# Nanobody swaps against a UBA domain-containing protein

The target is a UBA domain-containing protein from Actinomycetota.

Target sequence: MGETTEIIEPNGGEHSKVESWRLHVLMEAGYPLSLAERLAGSEADLHRAVELVGQGCAPETAVEILL

Starting nanobody and first template, numbered sequentially: QVQLQESGGGLVQPGSSLRLSCAASGFTFSNYNMHWVRQAPGKGPEWVSIITWDGNETNYATSVKGRFSISRDNPSKTLYLQMNSLRPEDSAVYYCARVTLRLDYEIDGVEAIMYRGQGTQVTVSS

A model of the two together, with the target as the first chain:
């Protein structure tokens, strides 16, 4: 039997852990590594970034919209 | 039914290496990105590494970059984590995971829903 556990945005002020979490989510959503790195290190909204590619937006186009 | 089974943990000294394995069944392994997530007592889960479904792209948490290496063997449905230069702060239960993302419109957030096994304990102590 598989187990499901939600992983919500990390608690705390450590920038590197927040950026790492953002990067992992963006790669899971379908962004190629280089674009995921750009978005993760920026102020781009993670919810919107995941939403755009989930709706079929090409990752390159999503980056243009978000940055 | 998704099943993941982690193994390879143990009690080791700082500077040691360990290789973790994860056996997957109940889904088409080669269609999914895979993750390692760890959890120390009293802490929330920490993302450790991701590898894409085809094995071509990887990334790591800053704290393990350069020391840990993720890999996969799609024919044998197995995920690996090579951990080198282990430190006491790497002590945790390590989970291999398949992740689904869910948008939360109430808080404009993203939830990561993890399918994982029971985990394997890694303890690094002097």
């Amino acid at each position: 039997m598989g187990e499901t556990t939600e992983i919500i945005e990390p608690n705390g002020g450590e920038h590197s852990k927040v950026e790492s979490w953002r990067l992992h989510v963006l790669m899971e959503a379908g962004y190629p590594l280089s674009l995921a790195e750009r978005l993760a290190g920026s102020e781009a909204d993670l919810h919107r970034a995941v939403e755009l590619v989930g709706q079929g937006c090409a990752p390159e186009t999503a980056v243009e919209i978000l940055l | 039914q998704v099943q993941l089974q982690e193994s390879g943990g143990g009690l080791v000294q700082p500077g040691s290496s360990l290789r973790l394995s994860c056996a997957a069944s109940g889904f088409t392994f080669s269609n999914y990105n895979m993750h390692w997530v760890r959890q120390a007592p009293g802490k929330g889960p920490e993302w450790v590494s991701i590898i894409t479904w085809d094995g071509n792209e990887t990334n790591y948490a800053t704290s393990v970059k350069g020391r840990f290496s993720i890999s996969r063997d799609n024919p044998s449905k197995t995920l690996y984590l090579q951990m080198n230069s282990l430190r006491p702060e790497d002590s945790a239960v390590y989970y291999c995971a398949r992740v689904t993302l869910r948008l939360d419109y109430e808080i404009d957030g993203v939830e990561a829903i993890m399918y994982r096994g029971q985990g394997t304990q890694v303890t690094v102590s002097s």

All structures and effects on binding described here are computed predictions, not measurements.

## Design 1: Y105R

Problem: The binder's CDR3 Tyr105 rests on target His47 and hydrogen-bonds to Glu51. Label Y105R as a predicted gain, loss or neutral for binding.

Solution: A predicted loss, so the template stays. Arginine only grazes His47 and forms no salt bridge with Glu51, suggesting that the ring's fit matters more than complementary charge.

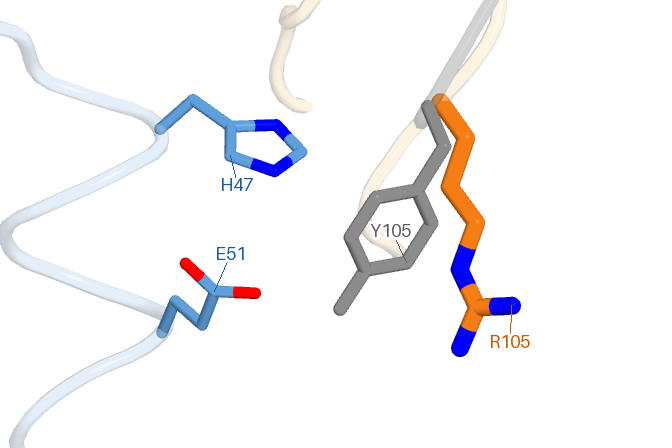
Y105R beside target His47 and Glu51, with the old side chain gray, the new orange and target residues blue. The close-ups each come from a single predicted structure, whose polar contacts are dashed; the description keeps to bonds found in a majority of the models.

## Design 2: H35N/D108N/M114L

Problem: Binder His35 hydrogen-bonds to target Glu28, Asp108 brushes target Asp45 and His47, and Met114 lies against target Thr5 and Ile7. Do these swaps compromise predicted binding?

Solution: No, it improves, and this becomes the template. Asn35 and Leu114 largely preserve the old contacts, while Asn108 hydrogen-bonds to Asp45 and settles against His47. Removing a negative charge near Asp45 may help, but no swap is isolated.

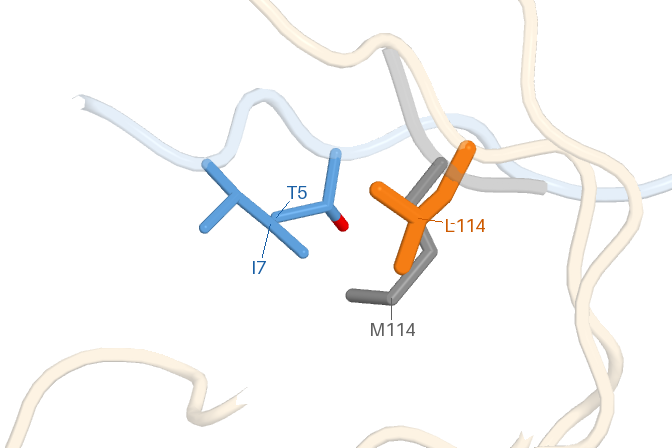
M114L beside target Thr5 and Ile7.

## Design 3: I50L/R102K/V110I

Problem: Binder Ile50 touches target His24, Met27 and Glu28; Arg102 salt-bridges to target Glu6; Val110 meets target Leu46, His47 and Val50. Explain whether this design gains or loses affinity.

Solution: It loses predicted affinity. Leu50 keeps its partners and Ile110 adds target Val25, but Lys102 makes no lasting contact. The missing salt bridge is one plausible cause.

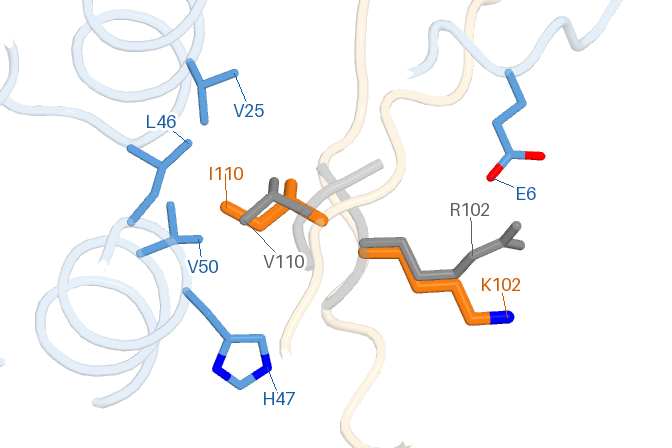
V110I and R102K with target Glu6, Val25, Leu46, His47 and Val50.

## Design 4: N35H/I107P/E111V

Problem: Binder Asn35 hydrogen-bonds to target Glu28, Ile107 has no stable partner, and Glu111 sits near target Glu6. Would you expect this design to keep, gain or lose binding?

Solution: It is expected to gain binding and becomes the template. Val111 rests against Glu6, the restored His35 bonds to Glu28, and Pro107 remains unengaged. Relieving repulsion between the glutamates may explain the gain, though the other swaps could contribute.

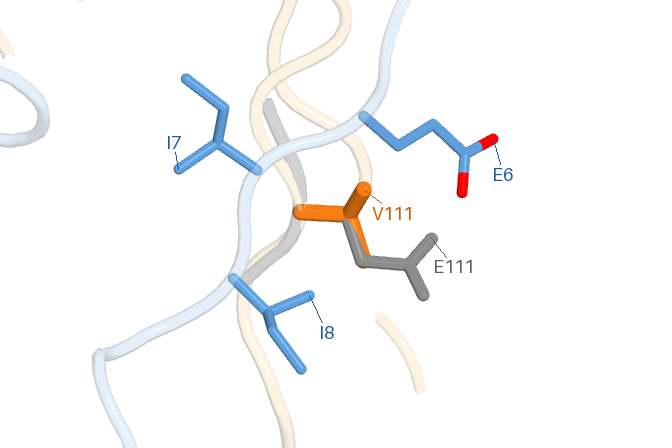
E111V beside target Glu6, Ile7 and Ile8.

## Design 5: Y115F

Problem: Binder Tyr115, late in CDR3, leans on target Thr4. Is Y115F an upgrade over the template?

Solution: No, it is a predicted sideways move, and tyrosine stays. Phenylalanine only skims target Glu3 and Thr4, so the hydroxyl appears dispensable.

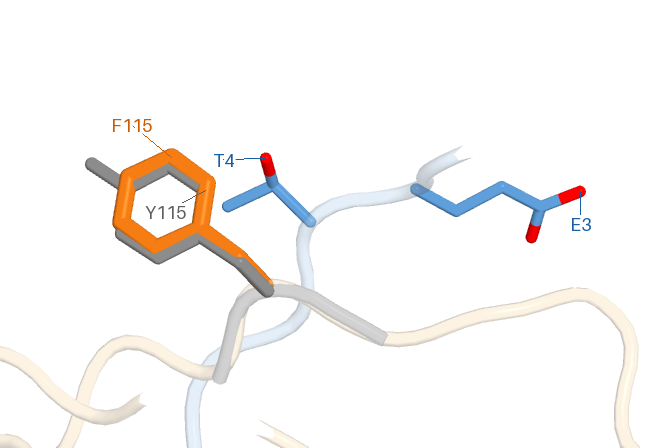
Y115F beside target Glu3 and Thr4.

## Design 6: N59M/G109L/A112Y

Problem: Binder Asn59 touches target Leu23, Met27 and Leu33 and hydrogen-bonds to Glu37. Binder Gly109 grazes target His47, while Ala112 touches target Trp21 and pairs backbones with Ile7. Label this design as gain, loss or neutral.

Solution: A large predicted loss. Met59 gives up the Glu37 bond, Leu109 reaches target Val50, and Tyr112 loses the backbone pairing. Tyrosine may be too bulky beside the target strand, although the causes cannot be separated.

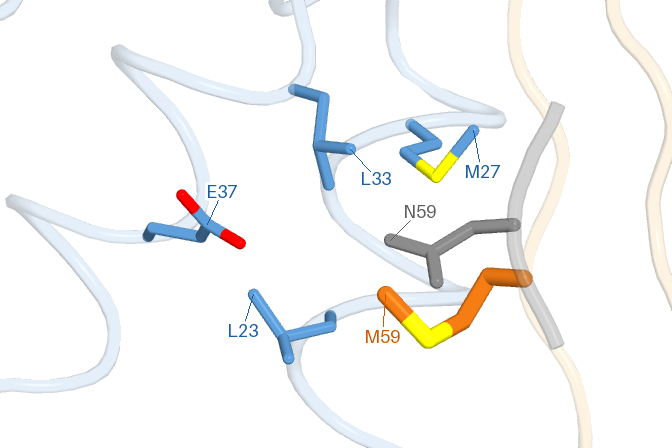
N59M among target Leu23, Met27, Leu33 and Glu37.

## Design 7: G109N/I113Y/L114W

Problem: Binder Gly109 grazes target His47, and Ile113 brushes target Thr5 and Glu6. Binder Leu114 pairs backbones with Thr5 and touches target Ile7. Do these swaps compromise binding?

Solution: Yes, severely in the prediction. Asn109 stays peripheral and Tyr113 meets Thr5, but Trp114 abandons the backbone bond for contacts with target Glu6, Ile8, Trp21 and His24. The large rings probably disturb the strand pairing.

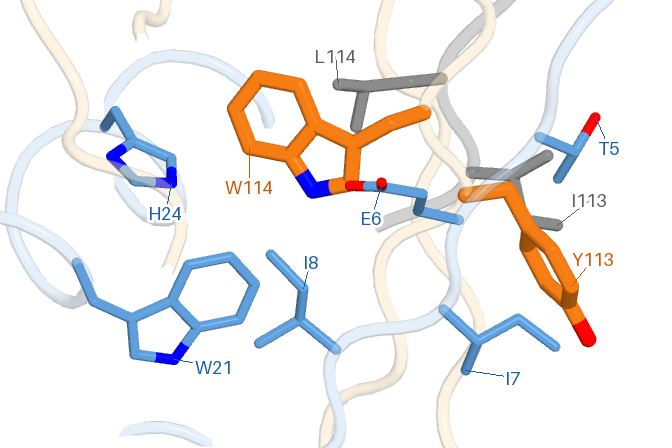
L114W and I113Y with target Thr5 through Ile8, Trp21 and His24.

## Design 8: Y115G

Problem: Binder Tyr115 lies against target Thr4. Explain whether Y115G gains or loses affinity.

Solution: Predicted affinity falls sharply. Glycine retains only a faint contact with target Glu3. Since phenylalanine is tolerated with little contact, the ring may support the binder's own structure, or glycine may make this stretch too flexible.

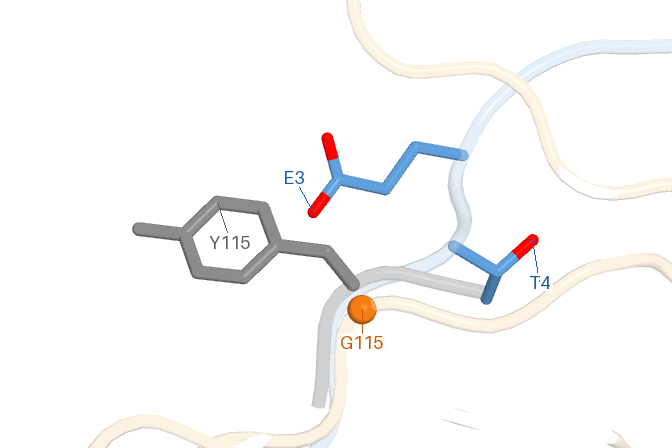
Y115G beside target Glu3 and Thr4.

## Design 9: N59V

Problem: The binder's CDR2 Asn59 contacts target Leu23, Met27 and Leu33 and hydrogen-bonds to Glu37. Should N59V keep, gain or lose binding?

Solution: It is expected to keep it, and the template is unchanged. Valine touches just Leu23 and Met27, suggesting that the Glu37 bond is not essential.

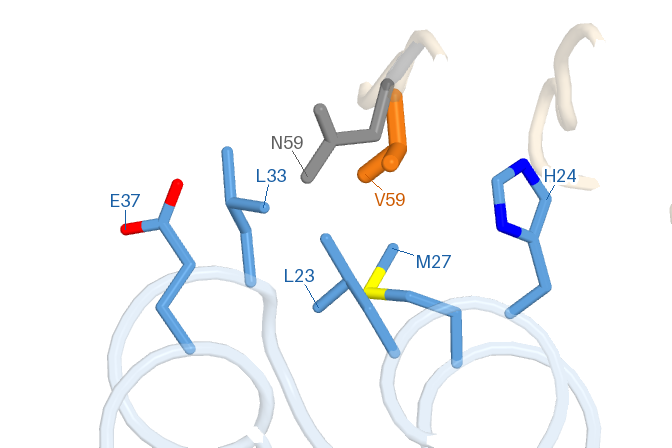
N59V among target Leu23, Met27, Leu33 and Glu37.

## Design 10: N59Y

Problem: Binder Asn59 again starts against target Leu23, Met27, Leu33 and Glu37. Is N59Y an upgrade?

Solution: Yes, a predicted upgrade, and the new template. Tyrosine spans target Ser20, Leu23 and Leu33, while binder Trp47 gains a backbone hydrogen bond to Ser20. The ring probably covers this largely nonpolar helical surface better than asparagine or valine.

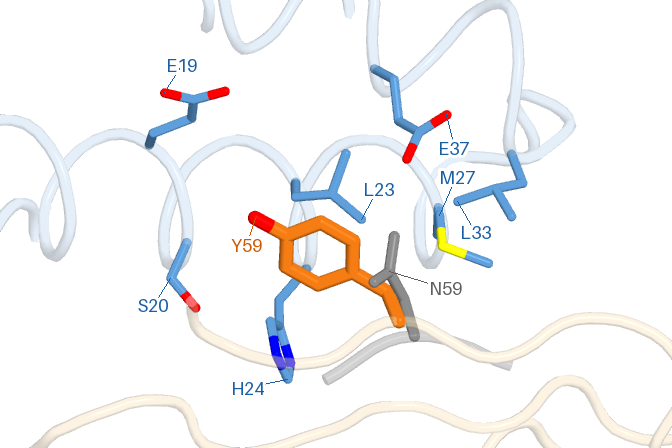
N59Y among target Ser20, Leu23, Met27 and Leu33.

## Design 11: Y59N/V111E/L114M

Problem: Binder Tyr59 covers target Ser20, Leu23 and Leu33; Val111 touches target Glu6; Leu114 lies along target Thr5 and Ile7. Label these reversions as gain, loss or neutral.

Solution: A large predicted loss. Asn59 loses Ser20, Glu111 merely brushes target Ile8, and Met114 shifts its backbone bond from Thr5 to Glu6. Removing the favorable ring probably hurts, and renewed charge repulsion may encourage the strand to slip.

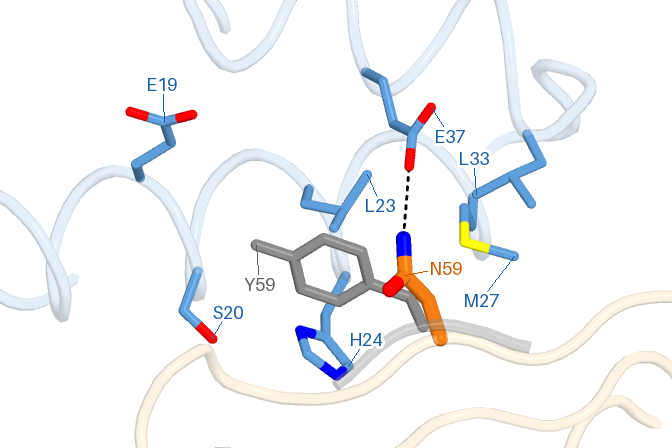
Y59N among target Ser20, Leu23, Met27 and Leu33.

## Design 12: Y59L/L101D/N108D

Problem: Binder Tyr59 covers target Ser20, Leu23 and Leu33; Leu101 nestles among target Val25, Glu28, Ala29 and Val50; Asn108 touches target His47. Do these swaps compromise binding?

Solution: Yes, predicted binding is far worse. The binder cannot be placed reliably, so new contacts are unknown. Burying aspartate in a mostly nonpolar site beside Glu28 is a plausible cause, though untested alone.

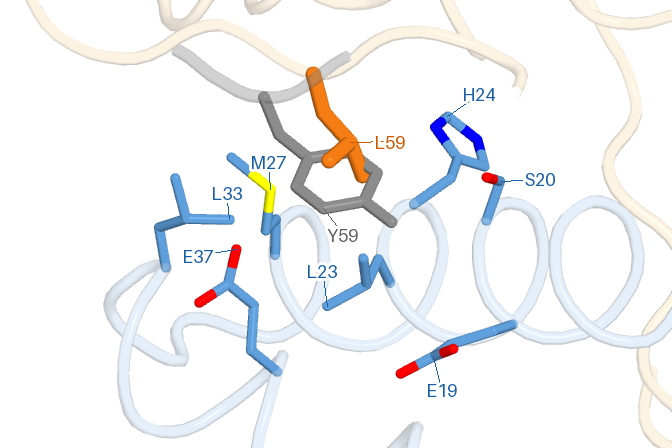
Y59L with target Ser20, Leu23 and Leu33.

## Design 13: I113P

Problem: Binder Ile113 only skims target Thr4, Thr5 and Glu6. Explain whether I113P gains or loses affinity.

Solution: It loses a great deal of predicted affinity, and no dependable binding arrangement emerges. Both neighbors of Ile113 pair with the target's backbone in the template. Proline, with its constrained backbone and missing amide hydrogen, probably distorts that strand.

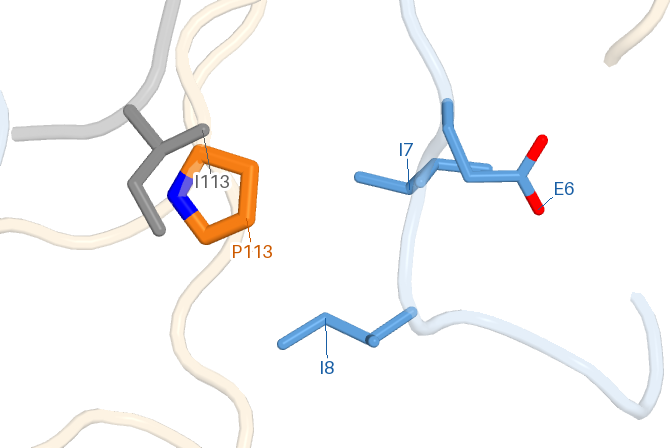
I113P near target Glu6, Ile7 and Ile8, with the old binder overlaid on the new pose.

## Design 14: I50D/V99I/L114F

Problem: Binder Ile50 touches target His24 and Met27, Val99 meets target Glu28, and Leu114 lies along target Thr5 and Ile7. Would you expect binding to hold, rise or fall?

Solution: It is expected to fall steeply. Asp50 trades nonpolar contacts for a hydrogen bond to His24, Ile99 keeps Glu28, and Phe114 shifts to target Glu6 and Ile8. Both the added charge and the slipped strand may contribute.

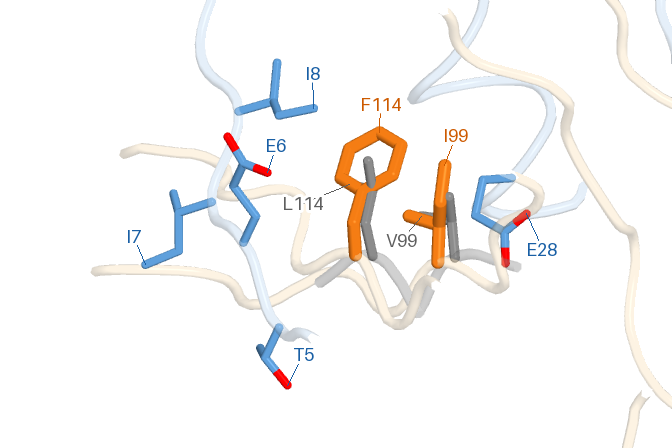
L114F and V99I with target Thr5 through Ile8 and Glu28.

## Design 15: I50S/N108H/A112V

Problem: Binder Ile50 contacts target His24 and Met27, and Asn108 meets target His47. Binder Ala112 touches target Trp21 and pairs backbones with Ile7. Is this design an upgrade?

Solution: No, it is a large predicted downgrade. Ser50 hydrogen-bonds to His24 and His108 to target Asp45, but Val112 loses the Ile7 pairing. The new polar bonds apparently cannot offset the lost backbone bond and reduced packing at position 50.

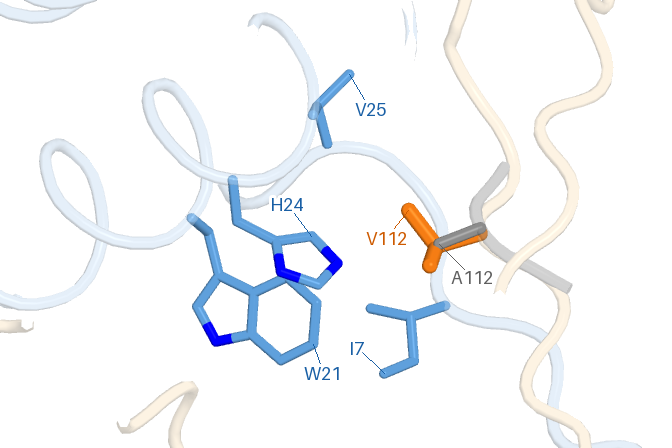
A112V among target Ile7, Trp21, His24 and Val25.

## Design 16: Y59N/G109D/A112L

Problem: Binder Tyr59 covers target Ser20, Leu23 and Leu33; Gly109 grazes target His47; Ala112 meets target Ile7 and Trp21. Label this design as gain, loss or neutral.

Solution: A large predicted loss. Asn59 touches only target Leu23 and Met27, and Asp109 stays peripheral. Leu112 keeps its backbone bond and adds target Val25, yet binder His35 loses target His24. Losing the ring probably hurts, perhaps alongside crowding by leucine or the added charge.

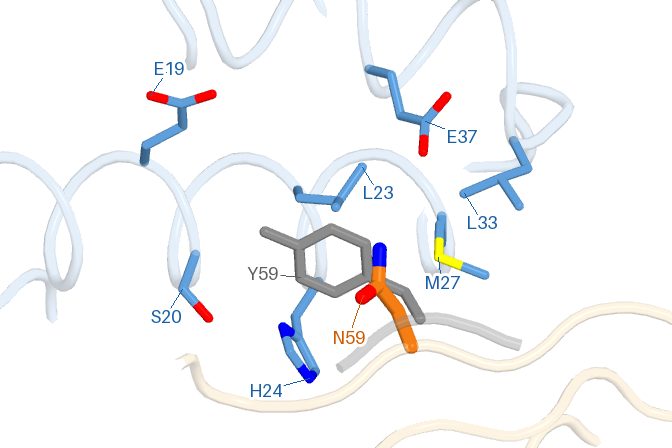
Y59N beside target Ser20, Leu23, Met27 and Leu33.

## What this target wants

Design 10 is the best overall, carrying N59Y/I107P/D108N/E111V/M114L. It is predicted to bind far better than the starting nanobody, with a confidently modelled interface.

Final sequence: QVQLQESGGGLVQPGSSLRLSCAASGFTFSNYNMHWVRQAPGKGPEWVSIITWDGNETYYATSVKGRFSISRDNPSKTLYLQMNSLRPEDSAVYYCARVTLRLDYEPNGVVAILYRGQGTQVTVSS

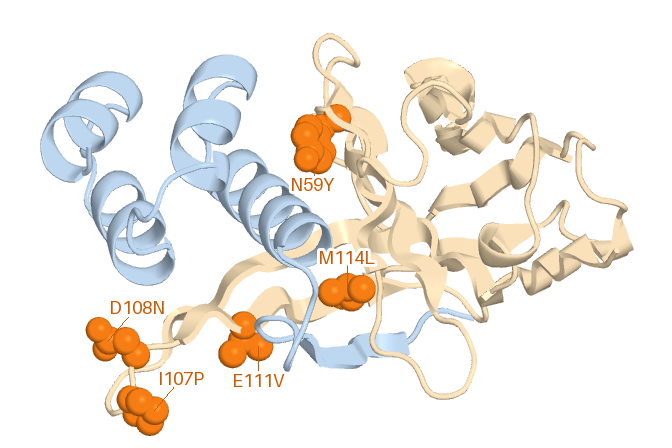
The final complex, with the target pale blue, the binder pale orange and side chains differing from the start as orange spheres.

The predictions favor backbone pairing of binder Ala112, Leu114 and Arg116 with target Ile7, Thr5 and Glu3. This stretch appears to suit a small residue at 112, a strand-compatible one at 113, leucine at 114 and an aromatic ring at 115.

Against the target helices, they favor tyrosines at binder positions 59 and 105, with nonpolar packing from binder Trp47, Ile50, Leu101, Leu103 and Val110. Around the target's acidic residues, they favor hydrogen-bond donors at binder positions 33 and 35, arginine at 102 and uncharged residues at 108 and 111.

The clearest swaps to avoid are Y105R, I113P and Y115G. Extra bulk at 112 or 114, polar residues at 50 and added acids at the interface also look unfavorable, though that evidence comes only from combined swaps.